# A minibinder for a nucleotidyltransferase domain-containing protein

Our target is a nucleotidyltransferase domain-containing protein from Candidatus Woesearchaeota archaeon.

Target sequence: MNIKSIVSQLRKLDTKHRIKFILLFGSSATGKNTPMSDIDIAVYYEGTKEERFRFRMKASGHLPDKADVHIFQDVPLTVQKEMLQGKVVYVGDKNVLYDKNFRVMKEFNRFEKYYNECIEAYETA

Starting binder: PPFPLGKNVTVGDLETLAEMAKKATVEEIEEILEILDSFKGQLVDPDNPNAEELKKAFENARKTIEELKKEKQ

Predicted complex (target, then binder):
Amino acid sequence: MNIKSIVSQLRKLDTKHRIKFILLFGSSATGKNTPMSDIDIAVYYEGTKEERFRFRMKASGHLPDKADVHIFQDVPLTVQKEMLQGKVVYVGDKNVLYDKNFRVMKEFNRFEKYYNECIEAYETA
Amino acid sequence: PPFPLGKNVTVGDLETLAEMAKKATVEEIEEILEILDSFKGQLVDPDNPNAEELKKAFENARKTIEELKKEKQ
Repeated sequence: MNIKSIVSQLRKLDTKHRIKFILLFGSSATGKNTPMSDIDIAVYYEGTKEERFRFRMKASGHLPDKADVHIFQDVPLTVQKEMLQGKVVYVGDKNVLYDKNFRVMKEFNRFEKYYNECIEAYETA
Repeated sequence: PPFPLGKNVTVGDLETLAEMAKKATVEEIEEILEILDSFKGQLVDPDNPNAEELKKAFENARKTIEELKKEKQ
């Protein structure tokens, strides 16, 4: 199953049009994957935590084992950054995509600065 | 991290489905059972070192959810 088929299946399962973007990340985004490699997919699904969980479970059961579905809102900031550096394969709402890209990069830069300051303080103490 | 497995589902995910079924209607429980059934192919991966644990958790979750369905009917 290729990425176009995966996106099509995800959109078919999304009957209420809650998916705002889908990203391909990891080795599949760099083009260094093989037919045996996992396909790492990030889905931004607008809903409560319970609704996002149900969708992840439904999507995972309807896609091949090699398709690894992640919910963008439910992973740590560093993983969100990695996801956004991948390839955009579907956009349901570009304003949501642009807003999340801006916010994640802003928060990651703040986190990185704080972390570096803590490391420096520890090493000089 | 060691995985989900069938790599797309964990023991914790299965336990969460069972907890959700406690507050669910019979119709919602049937939807949860359909989700569980969709994982059958993933639970038989012989290369998964946690396959037996996951299979037990799946069977336990399914049994629990079916009992809840009977209680609500």

Every structure here is computed, so every effect on binding is a prediction, not a measurement.

## The helical face and the N-terminal loop

We try L17→G + M20→L + F39→L, and binding drops sharply, per the model. In our reference, the starting binder, L17 touches target F53 and M57, M20 lies against E50, F53 and R54, and F39 covers M57, S60 and G61. The mutant has no reliable placement. Lost hydrophobic coverage is a plausible cause, though we can't single out one mutation.

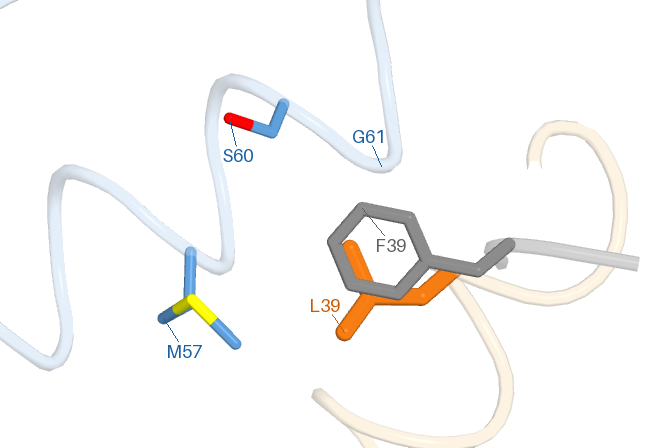
F39→L beside target M57, S60 and G61, with the old side chain gray, the new one orange and target residues blue. The close-ups each come from a single predicted structure, whose polar contacts are dashed; the discussion ignores those that don't recur across predictions.

What K7→E does, basically, is reduce predicted binding. The loop lysine forms a salt bridge with target D38, whereas glutamate, with the opposite charge, only grazes target D68. Binder V9 also leaves target M57, and new contacts from binder F3 apparently don't compensate.

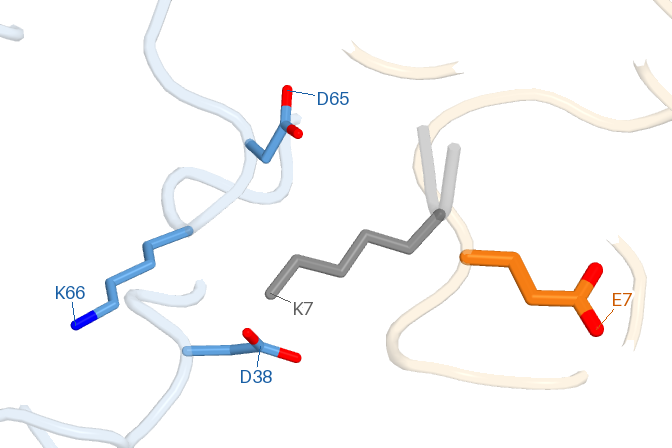
K7→E with target D38, D65 and K66.

For the K7→L + L17→A + M20→L mutant, predicted affinity declines steeply. It finds no convincing position on the target. Leucine can't form K7's salt bridge, and alanine offers target F53 and M57 less surface, but the three effects are entangled.

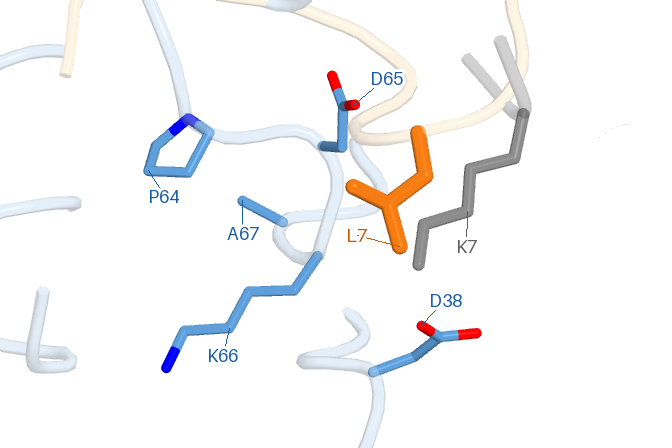
K7→L laid onto the reference pose, with target D38 and P64 through A67.

A quick pass on L5→P: it seems to hurt binding in the model. Neither residue steadily touches the target, yet binder F3 picks up target F25 and K7 loses its salt bridge to D38. Perhaps proline reshapes the loop.

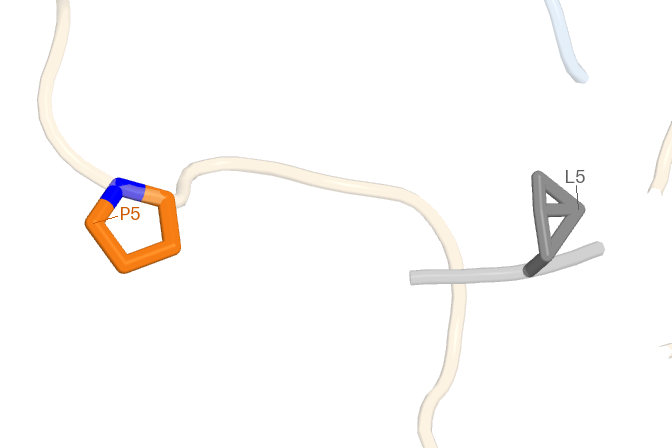
L5→P, with the old binder laid onto the new pose and no target residue close enough to draw.

We try N8→D, and modeled binding falls a long way. N8 hydrogen-bonds to the backbone of target D65 and A67; with aspartate, the model can't settle on a complex. The likely problem is trading a hydrogen-bond donor for a negative charge near target D65 and D68.

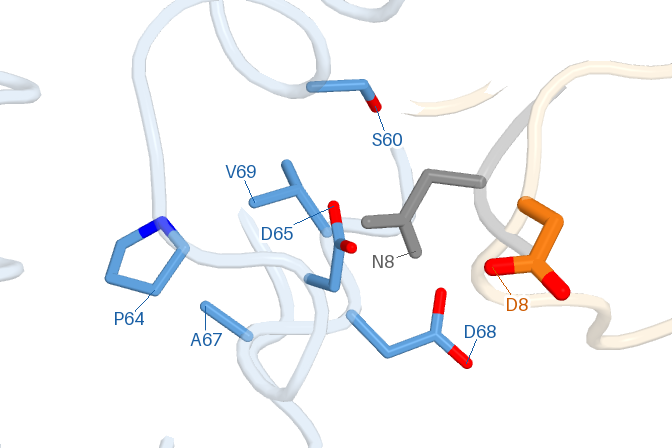
N8→D with target S60, P64, D65 and A67 through V69.

What I35→L does is greatly reduce predicted binding. On helix 2, I35 rests against target M57 and K58, and the leucine mutant has no dependable pose. These side chains are the same size but branch differently, so shape probably matters here.

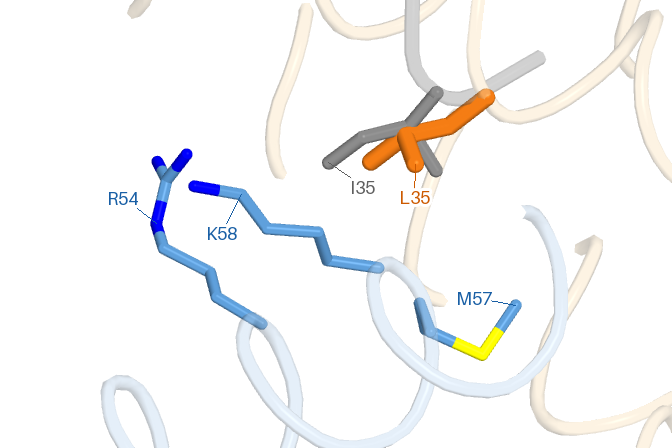
I35→L with target R54, M57 and K58.

For K7→Q, computed affinity declines. Glutamine gives up the salt bridge to target D38 and just brushes D68. Since a neutral residue also falls short, the positive charge itself appears useful.

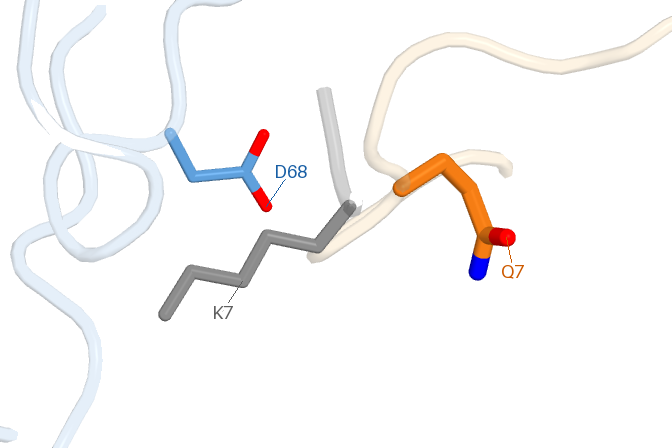
K7→Q near target D68, with the old binder laid onto the new pose.

A quick look at N8→Y + D13→M + M20→K: predicted binding suffers badly. No trustworthy complex emerges. Together, these mutations remove N8's hydrogen-bonding amide, remove the charge D13 pairs with target R56, and put a positive charge near target R54. Any of those could contribute.

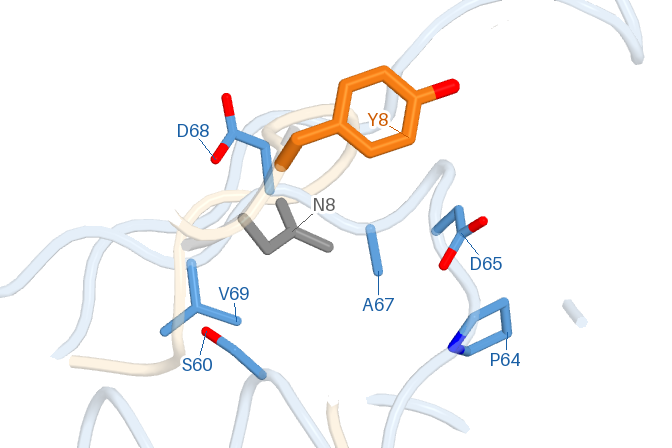
N8→Y laid onto the reference pose, with target S60, P64, D65 and A67 through V69.

## Around the target's R54 and R56

We try E28→I, and binding rises, per the model. The helix 2 glutamate has no steady target contact, but isoleucine leans on target R54, presumably using the arginine's hydrocarbon stem. Binder I32 and I35 now reach R54 too, and S38 gains target H62, although Q42 loses target D65. This mutant becomes the reference.

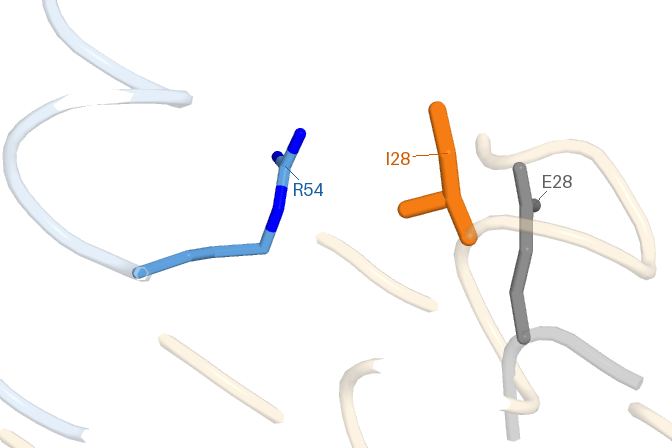
E28→I beside target R54.

What I32→D does is cut predicted binding drastically. I32 sits against target R54, and you might expect aspartate to pair with that arginine, but the mutant can't be placed with confidence. In this background, the nonpolar contact may be worth more.

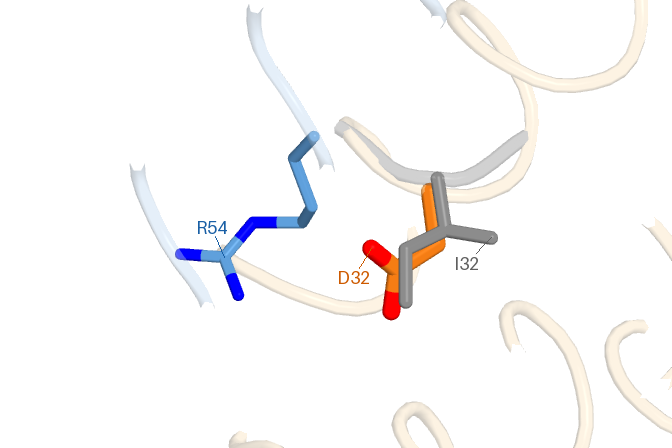
I32→D laid onto the reference pose, beside target R54.

For L43→E, predicted affinity improves. Neither side chain holds a contact from this loop position, and binder S38 actually loses target H62, so the contacts don't explain the gain. We carry it forward, giving a reference with E28→I + L43→E.

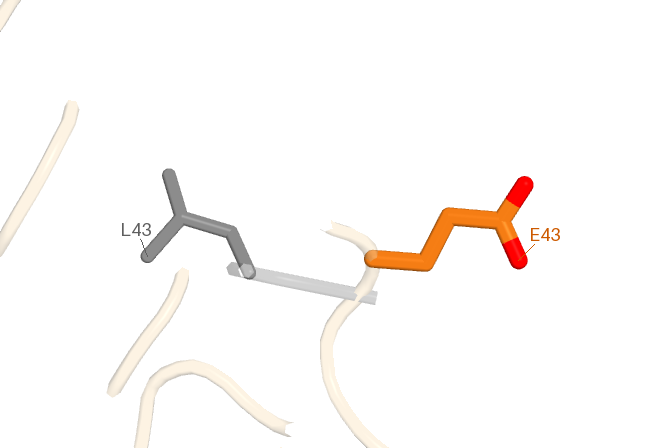
L43→E, with no target residue close enough to draw.

A quick pass on D13→Q: it seems to hurt modeled binding severely. On helix 1, D13 touches target F53 and M57 and forms a salt bridge with R56. Neutral glutamine yields no reliable complex, suggesting that the charge pair is an anchor.

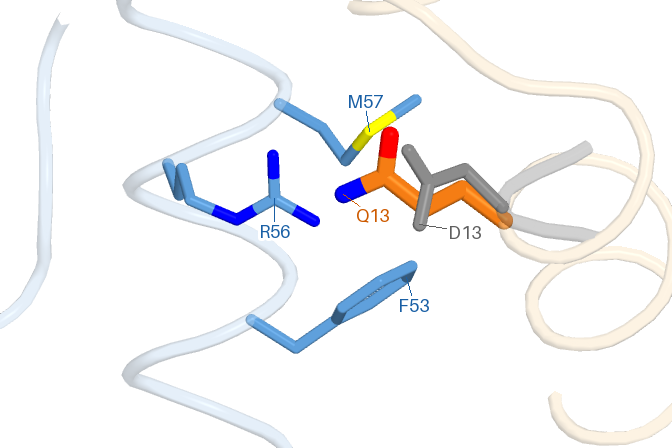
D13→Q laid onto the reference pose, with target F53, R56 and M57.

We try D13→E + T16→I + I28→V, and computed binding drops. Yet E13 keeps D13's contacts, salt bridge included, I16 still touches target F53, V28 still touches R54, and binder S38 regains target H62. The contacts don't account for the drop, and we can't assign it to one mutation.

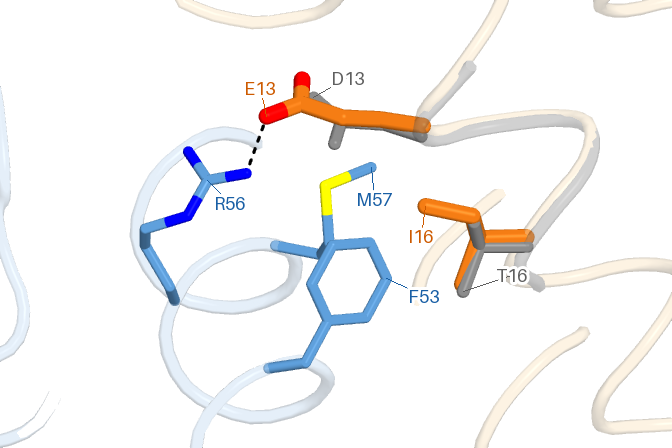
D13→E + T16→I with target F53, R56 and M57.

## Helix 2 and its surroundings

What V26→P does, basically, is leave predicted binding about where it was. Neither residue steadily contacts the target, and the start of a helix often tolerates proline. The reference stays.

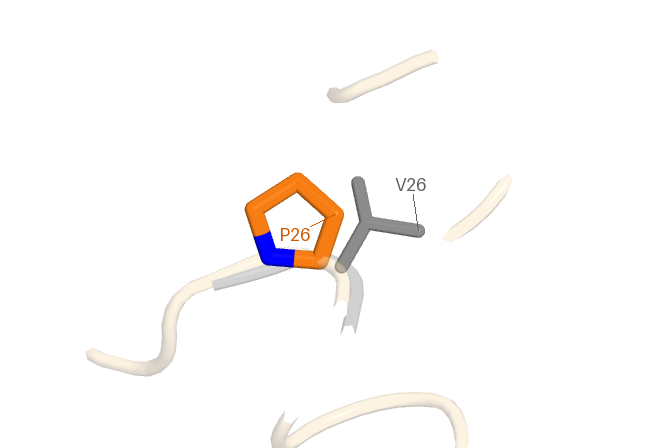
V26→P, with no target residue close enough to draw.

For S38→P, modeled affinity holds roughly steady. Proline touches target G61 just as serine does, while binder I28 slips off R54. The serine hydroxyl looks dispensable, but we keep the reference.

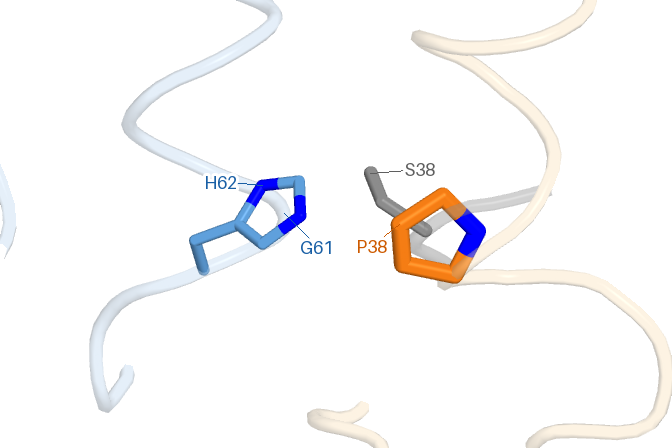
S38→P with target G61 and H62.

A quick pass on L5→P + I32→D + I65→L: it seems to help predicted binding. D32 keeps I32's contact with target R54 and adds a salt bridge, while binder E31 loses its own bridge to that arginine. Binder S38 regains target H62, and L17 loses M57. Binder positions 5 and 65, the latter on helix 3, make no steady target contact before or after.

Notice that L5→P and I32→D each hurt alone, on earlier references. Context evidently matters, and no single mutation can take the credit. All three carry forward.

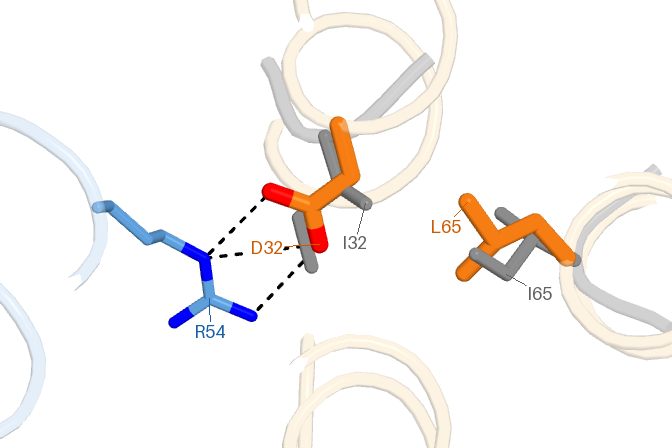
I32→D + I65→L, with target R54.

## What this target asks of a binder

The best design overall carries L5→P + E28→I + I32→D + L43→E + I65→L. It is predicted to bind far better than the starting binder, with a confidently modeled interface.

Final binder: PPFPPGKNVTVGDLETLAEMAKKATVEIIEEDLEILDSFKGQEVDPDNPNAEELKKAFENARKTLEELKKEKQ

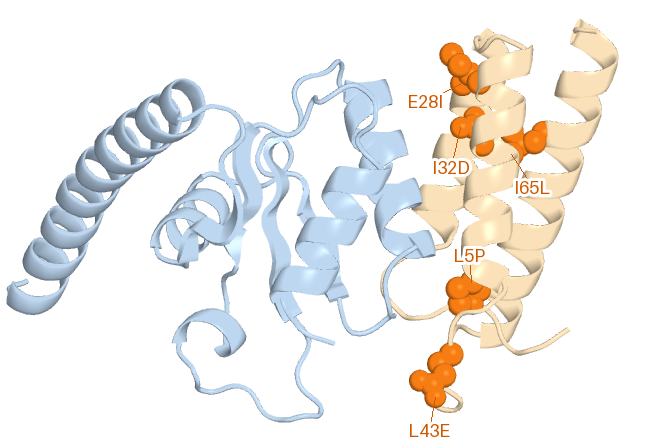
The whole final complex, with the target pale blue, the binder pale orange and side chains that differ from the start as orange spheres.

The predictions favor nonpolar coverage of the target helix around F53 and M57, supplied by binder V9, L17, M20, I35 and F39, with T16 alongside. The evidence is clearest at 35, where isoleucine is preferred even to leucine; 17, 20 and 39 change only in groups.

Around that patch, they favor specific polar partners: a positive K7 for target D38, the N8 amide for the backbone of D65 and A67, and a negative D13 for R56. Binder Q42 adds hydrogen bonds to the backbone of target S60, G61 and L63. Target R54 suits a nonpolar isoleucine at 28, and aspartate at 32 is favored only in combination with other mutations.

The models argue against removing the charge at binder positions 7 or 13, making 8 acidic, or reshaping 35. They also caution against trimming several core side chains at once, or assuming that a mutation behaves the same way in every background.